A minibinder against a bacterial peroxiredoxin

The target is a bacterial peroxiredoxin.

Target sequence: MTKKMSLVVFSGTADRLQAAATIAAGEAAMGVETHIFLTFWGLTALRTSELGNPRPLPAEYGAQTEALRTLMQEKNVPPWHEVLRQASDIGDVHVHACAMTADLMGIGKEDLDPMVEDVIGVGRFIELADDGQILFI

Starting binder sequence: SPDITEEDFEELMLVLIEAAENGELKKIKTPEDLLDAIRKYMGDEMAPHLADFVRKNFDSIMN

Computed backbone of the complex, before any changes:
Amino acid sequence: MTKKMSLVVFSGTADRLQAAATIAAGEAAMGVETHIFLTFWGLTALRTSELGNPRPLPAEYGAQTEALRTLMQEKNVPPWHEVLRQASDIGDVHVHACAMTADLMGIGKEDLDPMVEDVIGVGRFIELADDGQILFI
Amino acid sequence: SPDITEEDFEELMLVLIEAAENGELKKIKTPEDLLDAIRKYMGDEMAPHLADFVRKNFDSIMN
Repeated sequence: MTKKMSLVVFSGTADRLQAAATIAAGEAAMGVETHIFLTFWGLTALRTSELGNPRPLPAEYGAQTEALRTLMQEKNVPPWHEVLRQASDIGDVHVHACAMTADLMGIGKEDLDPMVEDVIGVGRFIELADDGQILFI
Repeated sequence: SPDITEEDFEELMLVLIEAAENGELKKIKTPEDLLDAIRKYMGDEMAPHLADFVRKNFDSIMN
């Protein structure tokens, strides 16, 4: 049975972006058709101008932010966007930008990492995700 | 300003997911159809709150 999994990436915090990328990589390895829908802070995190900027942890984990960065560096954990890009390069993983939030934030497709395939509405995304599971991160 | 909150966006997403599960997503062809769906799945108070946003942004929400 071929499964379809879709992720709505709303959050722009380091922990949630890394989790979304890790799930996408696992789905790519399993041959699962995967759709990533970047909205709001997930969308702004994939602007080319933002890729060099560190992402914060949520405020309740703020005291752990620097320790986590150090640990990830020491353990050679790849950046979330490199994990996601590789998943989209070699797996059945498709990255979409939300047209509504792109319009609200003044973001064009040319501002986004090339892994972003297109800019589509929520309605179109749900059509692509139909017959599968949708996770909200 | 007519901006919506993160919570408003989440609720709008949930309305569209519910419509799709009930075979109704294709029936949403106008802003008023979307506002009707919002009333159906989220109750009467949410639709007036989102009405201006939905009318202004219908195409980017759906397509």

All structures and binding changes described here come from computer prediction, and none is a laboratory measurement.

Candidate 1. Leu16→Thr replaces a residue in the binder's first helix that rests against target Val122 and Ile126. The candidate is predicted to bind more weakly than the starting design, which remains the running best. Thr16 reaches Val122 but not Ile126, and binder Phe9 loses several contacts. A shorter, polar side chain probably covers this hydrophobic patch less well.

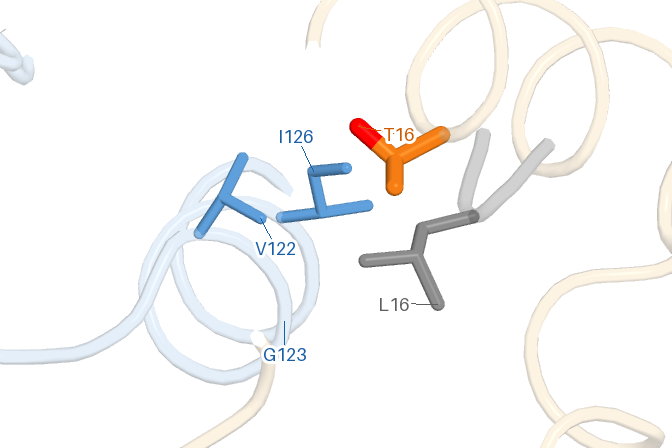
Leu16→Thr near target Val122, Gly123 and Ile126, with the old side chain in gray, the new one in orange and target residues in blue. Each close-up shows one of several predicted models, with close polar atoms joined by dashes; the description keeps to bonds found in a majority of the models.

Candidate 2. Ala20→Pro changes a first-helix residue that only grazes target Ile126. This is predicted to impair binding and is dropped. Pro20 has no lasting contact with the target, and binder Phe9 comes away from target Phe10, Thr39 and Cys98. Proline lacks the amide hydrogen that a helix uses for hydrogen bonding, so it may distort the helix.

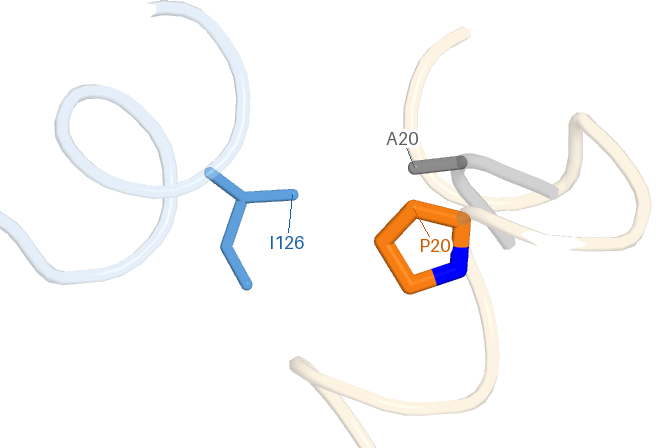
Ala20→Pro beside target Ile126.

Candidate 3. Phe9→Gln removes a first-helix ring that nestles among target Phe10, Thr39, Phe40, Cys98, Met100 and Val122. The candidate is predicted to bind far worse and is set aside. The model cannot place this binder reliably, so its new contacts are unknown. A flexible, polar amide is plausibly a poor substitute for a flat ring in this largely hydrophobic pocket.

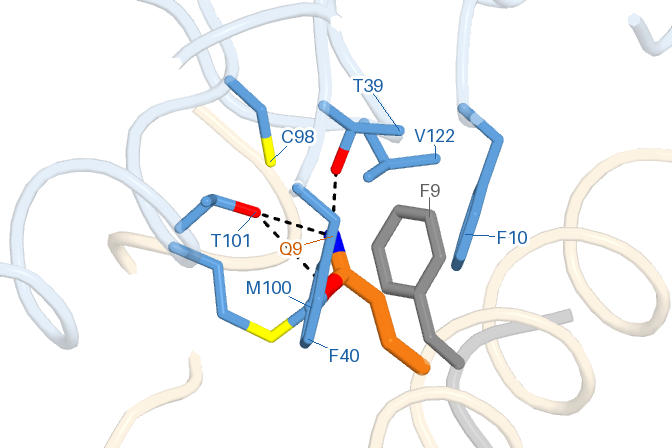
Phe9→Gln among target Phe10, Thr39, Phe40, Cys98, Met100 and Val122.

Candidate 4. Asp3→His alters a binder loop residue that brushes target Leu104, while Ser60→Asp alters a third-helix residue lying against target Ala99 and Met100. Together they are predicted to weaken binding, and neither is kept. His3 makes no stable contact. Asp60 keeps the serine's partners but brings a negative charge close to target Asp103. Repulsion is a reasonable suspect, though the two substitutions cannot be separated here.

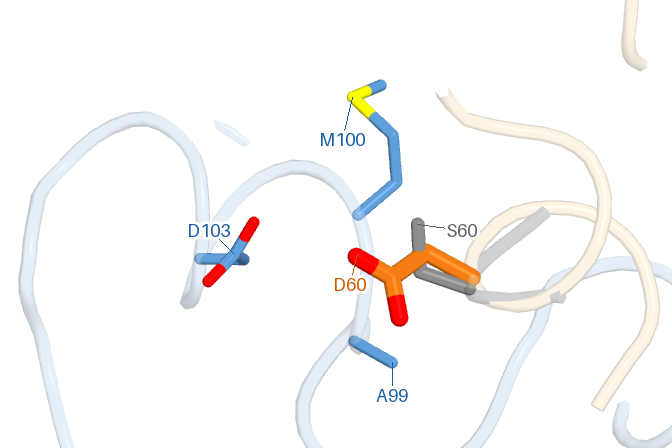
Ser60→Asp near target Ala99, Met100 and Asp103.

Candidate 5. Asp3→Val changes only the loop residue at the edge of target Leu104. Predicted binding is essentially unchanged, so the starting design stays the running best. Val3 forms no persistent contact, suggesting that this position contributes little to the interface.

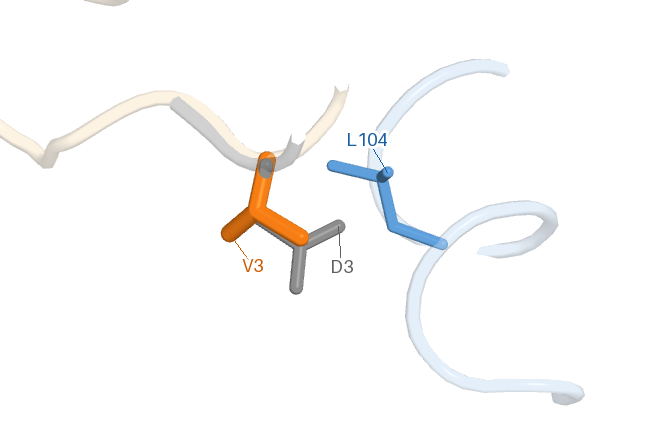
Asp3→Val near target Leu104.

Candidate 6. Phe9→Gly takes the ring out of the pocket by target Phe40 and Met100, and Glu10→Leu replaces its neighbour, which leans on target Phe136. The pair is predicted to bind much more weakly and is discarded. Leu10 contacts target Phe10 and Phe136, but Gly9 hardly reaches Phe40 and Met100. An emptied pocket and glycine's poor support for a helix could explain the loss, although neither substitution is tested alone.

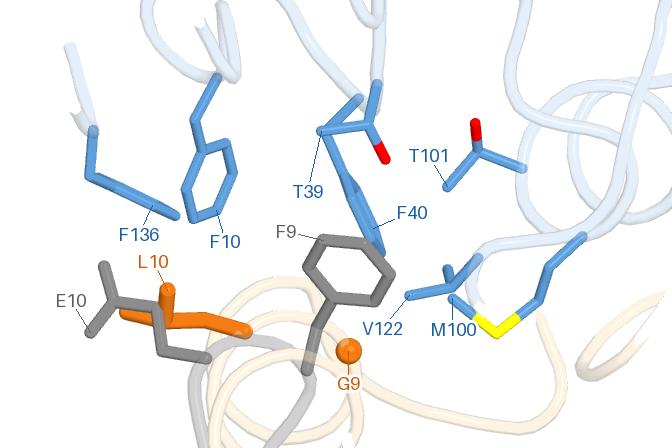
Phe9→Gly and Glu10→Leu with target Phe10, Phe40, Met100, Val122 and Phe136.

Candidate 7. Glu6→Arg reverses the charge of a first-helix residue that touches target Phe10 and hydrogen-bonds to target Trp41. The candidate is predicted to bind about as well as the running best and does not replace it. Arg6 lies against target Phe10 and Phe136 and hydrogen-bonds to Ser11 instead, while approaching the positively charged target Arg16. The gains and losses may roughly cancel.

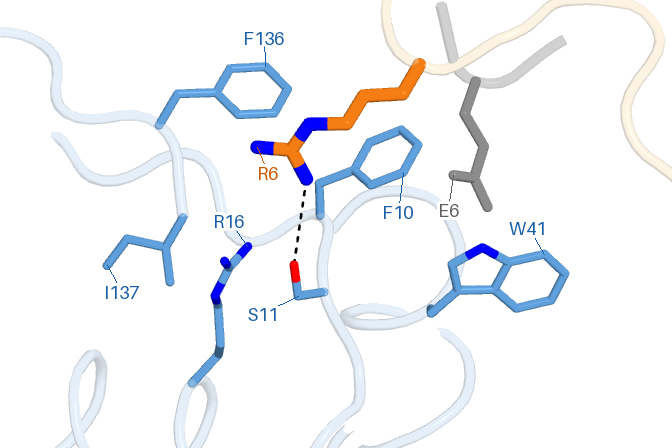
Glu6→Arg among target Phe10, Ser11, Arg16, Trp41 and Phe136.

Candidate 8. Glu6→Asp shortens the same partner of target Phe10 and Trp41 while keeping its charge. It is predicted to bind worse, so Glu6 stays. Asp6 preserves both interactions and adds target Phe40, so the contacts do not account for the result. Aspartate's lower helix propensity, compared with both glutamate and arginine, may matter.

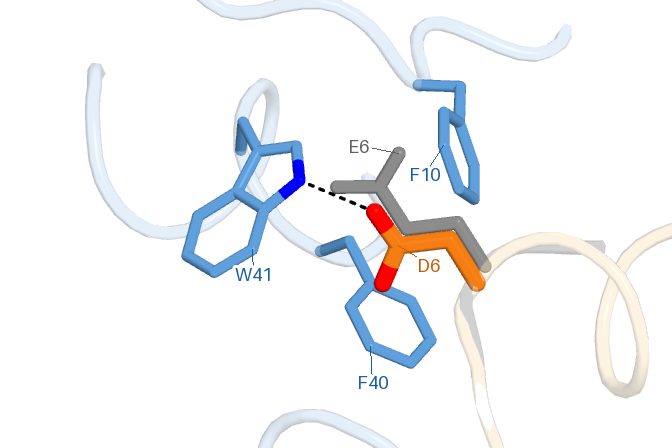
Glu6→Asp with target Phe10, Phe40 and Trp41.

Candidate 9. Leu16→Ile changes the binder residue against target Val122 and Ile126, and Leu25→Gly strips a binder loop side chain that also meets Ile126. The combination is predicted to impair binding severely and is not kept. No dependable binding arrangement emerges. Disturbing two of Ile126's partners at once may undermine this side of the interface, but the share of each is unknown.

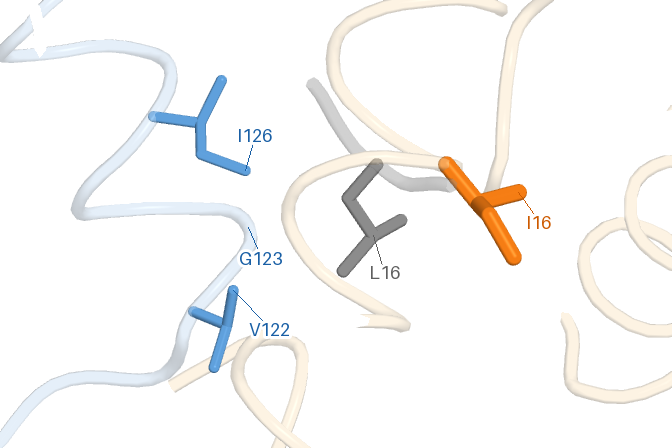
Leu16→Ile, with the variant overlaid on the earlier design's pose, near target Val122, Gly123 and Ile126.

Candidate 10. Ser60→Glu replaces the binder serine beside target Ala99 and Met100. The candidate is predicted to bind more weakly, leaving the running best as it is. Glu60 gives up both contacts and sits against target Asp103. With no second substitution involved, this strengthens the inference from candidate 4 that negative charge is unwelcome here.

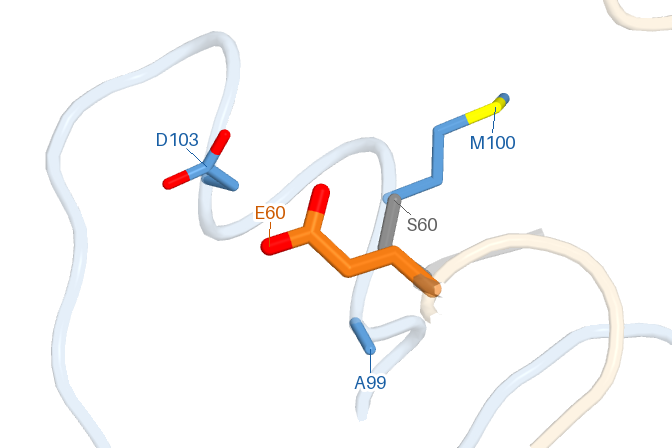
Ser60→Glu near target Ala99, Met100 and Asp103.

Candidate 11. Phe9→His changes the ring in the pocket lined by target Phe10, Phe40 and Met100, and Leu25→Phe enlarges the loop residue on target Ile126. The pair is predicted to bind more tightly and becomes the running best. His9 retains only Phe40 and Met100, while Phe25 spreads across target Gly123 and Ile126. Binder Leu14 also gains target Phe136, though binder Ile17 leaves Ile126. Histidine may preserve enough of a flat ring at position 9 while phenylalanine covers more of the target helix, but this candidate cannot assign the credit.

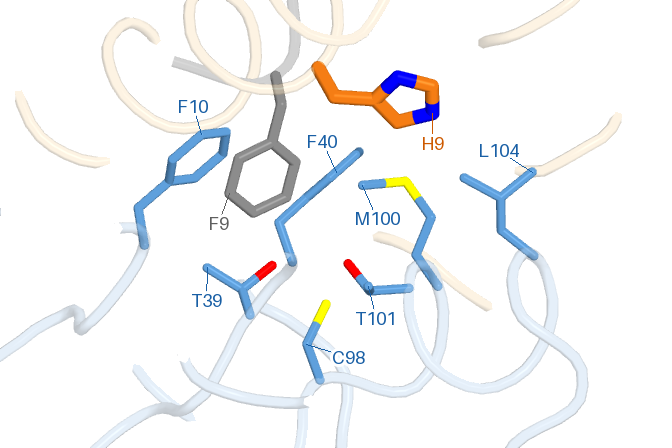
Phe9→His among target Phe10, Thr39, Phe40, Cys98 and Met100.

Candidate 12. Ala20→Lys lengthens the first-helix residue that just reaches target Ile126. This is predicted to improve binding, and it joins His9 and Phe25 in the running best. Lys20 lies along target Ile126 and Ile134 and hydrogen-bonds to the backbone of target Asp130 and Gly132. Lysine seems suited on two counts: its hydrocarbon stem covers the isoleucines, and its amino group reaches the carbonyl oxygens of the loop beyond.

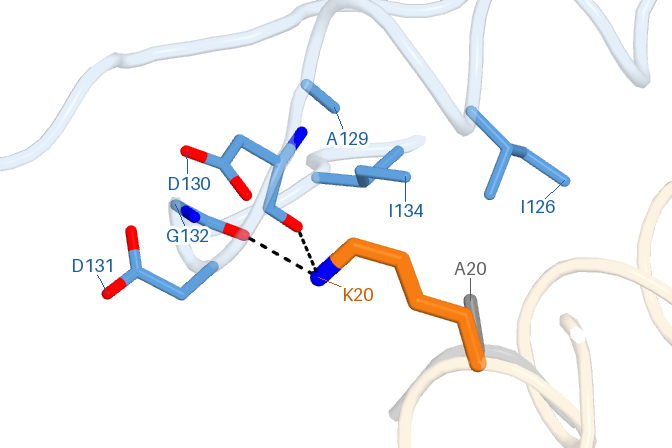
Ala20→Lys with target Ile126, Asp130, Gly132 and Ile134.

Candidate 13. Glu10→Ala trims a binder side chain that now touches target Phe10 and Phe136. Predicted binding holds about level, and Glu10 is retained. Ala10 keeps Phe10 and loses Phe136. Either that contact is worth little or alanine's strong preference for helices offsets its loss.

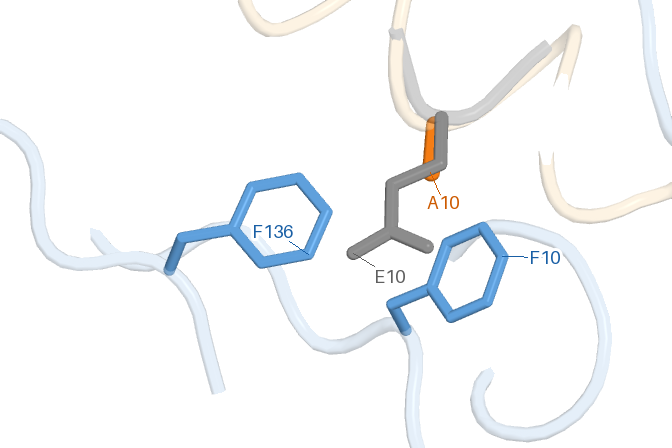
Glu10→Ala beside target Phe10 and Phe136.

Candidate 14. Leu14→Val shortens a first-helix residue resting on target Phe136. Met62→Ser shortens a third-helix residue that lies on target Gly123 and shares a backbone hydrogen bond with target Arg124. The candidate is predicted to bind far worse and is dropped. Val14 loses its hold on the target, Ser62 only skims Gly123 and Arg124, and binder Lys20 loses its bond to target Asp130. Packing appears to loosen at both sites, and either could be responsible.

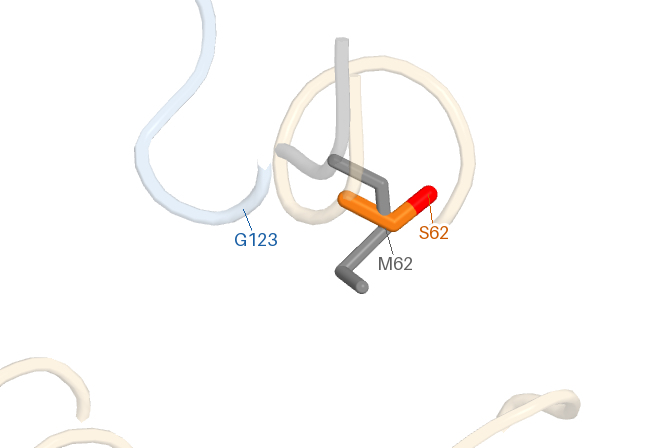
Met62→Ser beside target Gly123.

Candidate 15. Ser60→Leu replaces a serine that, in the running best, makes only glancing contact with target Ala99, Met100 and Gly121. The candidate is predicted to bind better and takes over as the running best. Leu60 settles against target Ala99, Met100 and Asp103. It probably adds hydrophobic contact on this helix without the repulsion that aspartate and glutamate bring.

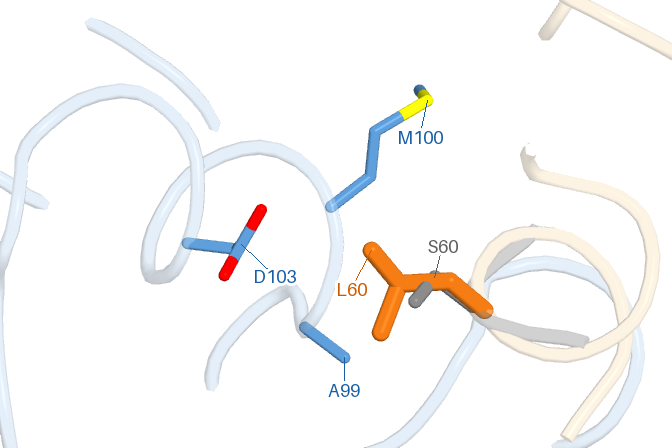
Ser60→Leu with target Ala99, Met100 and Asp103.

Candidate 16. Phe25→Met exchanges the binder loop ring that now covers target Gly123, Ile126 and Glu127 for a flexible chain. This is predicted to impair binding, so Phe25 stays. Met25 touches only Ile126. Glycine's lack of a side chain leaves a flat spot on the target helix, which a ring likely covers better.

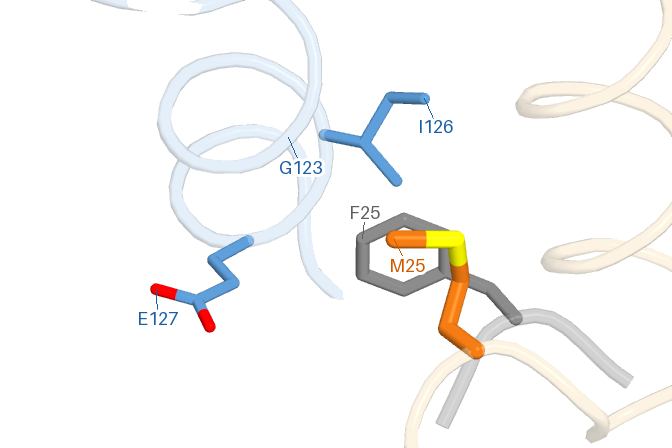
Phe25→Met near target Gly123, Ile126 and Glu127.

Candidate 17. Glu10→Asp shortens the binder residue on target Phe10 and Phe136, and Leu60→Lys puts a positive charge against target Ala99, Met100 and Asp103. The pair is predicted to bind much more weakly and is discarded. Lys60 keeps those contacts and forms a salt bridge with Asp103, while Asp10 loses Phe136 and binder Lys20 loses its bond to target Asp130. Since Ala10 also loses Phe136 without penalty, aspartate's poor fit to a helix or the cost of partly burying lysine is a likelier cause. The salt bridge does not rescue the pair.

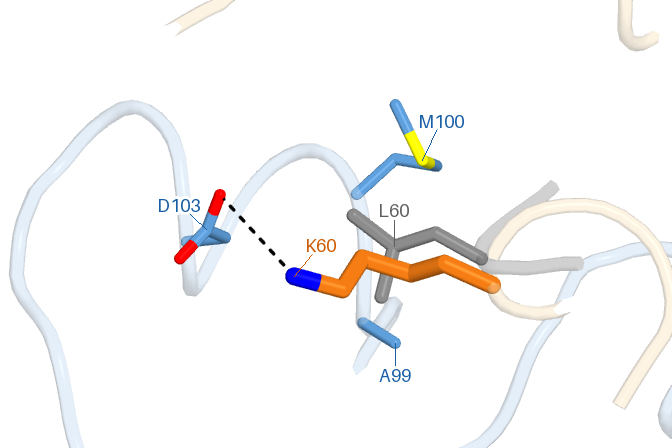
Leu60→Lys with target Ala99, Met100 and Asp103.

Candidate 18. Met62→Trp enlarges the binder residue that lies on target Gly123 and bonds to the backbone of Arg124. The candidate is predicted to bind far worse, and Met62 is kept. Trp62 preserves both interactions and adds a backbone bond to Gly123, so local contacts do not explain the drop. Farther off, binder Met13 trades target Phe10 and Thr39 for Phe37, and binder Lys20 releases target Asp130. The bulky ring may shift how the binder sits.

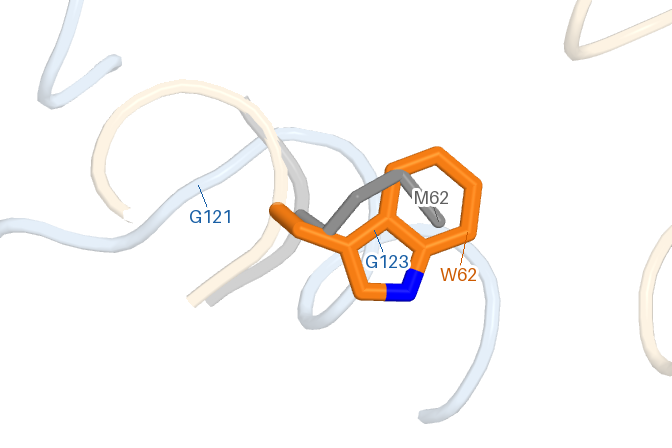
Met62→Trp near target Gly121 and Gly123.

Candidate 19. Phe25→Leu restores the starting residue at the site facing target Gly123, Ile126 and Glu127. The reversion is predicted to impair binding greatly and is not adopted. Leu25 reaches only Ile126, binder Lys20 loses its bond to target Gly132, and binder Glu10 leaves target Phe136. This isolates the value of Phe25 in the present design and suggests that it contributes to candidate 11's gain. The effect of His9 alone remains unknown.

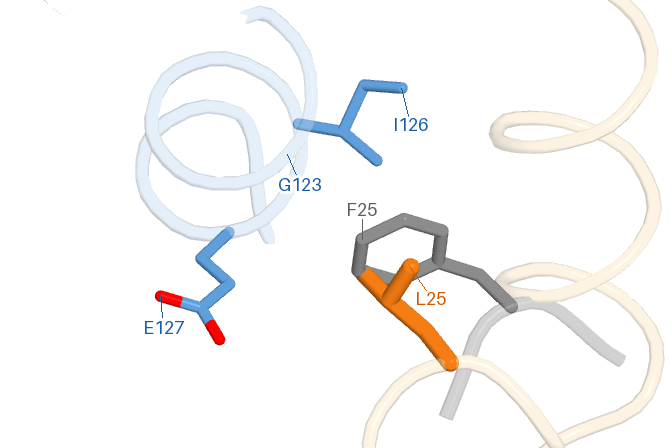
Phe25→Leu near target Gly123, Ile126 and Glu127.

The best design overall is candidate 15, carrying Phe9→His, Ala20→Lys, Leu25→Phe and Ser60→Leu. It is predicted to bind far more tightly than the starting design, with a confidently modelled interface.

Final binder sequence: SPDITEEDHEELMLVLIEAKENGEFKKIKTPEDLLDAIRKYMGDEMAPHLADFVRKNFDLIMN

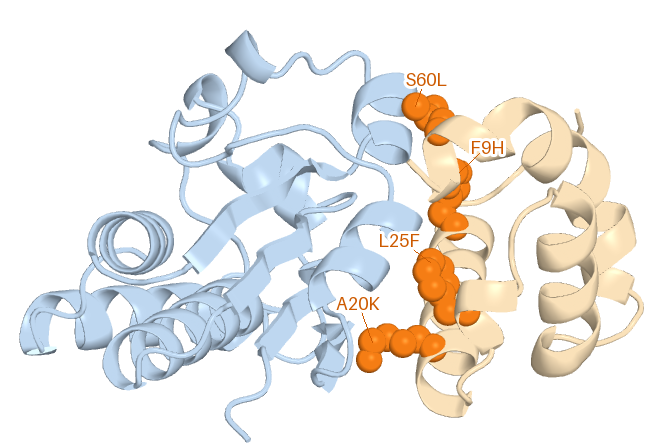
The final complex, with the target in pale blue, the binder in pale orange and the side chains that differ from the start as orange spheres.

Against this target, the predictions favor broad hydrophobic coverage with a few well-placed hydrogen bonds. The clearest preferences are an aromatic ring at binder position 25 over target Gly123, Ile126 and Glu127, a lysine at 20 crossing Ile126 and Ile134 to the backbone of Asp130 and Gly132, and a leucine at 60 against Ala99, Met100 and Asp103. Position 9 appears to need a ring by target Phe40 and Met100, with histidine tested only alongside Phe25.

In the model, binder Met13, Leu14 and Ile17 add hydrophobic contact with target Val122, Phe136 and Ile134, respectively. Binder Phe53 and Ile61 cover target Met100, and binder residues 61 to 63 form backbone hydrogen bonds with target Gly121 through Arg124, with methionine the favored side chain at 62. Binder positions 3, 6 and 10 allow some variation, accepting valine, arginine and alanine, respectively.

The predictions argue against an acidic residue at binder position 60 beside target Asp103, glutamine at 9, proline at 20, aspartate at 6, threonine at 16, leucine or methionine at 25, and tryptophan at 62. They also caution that an added salt bridge or hydrogen bond need not mean tighter predicted binding.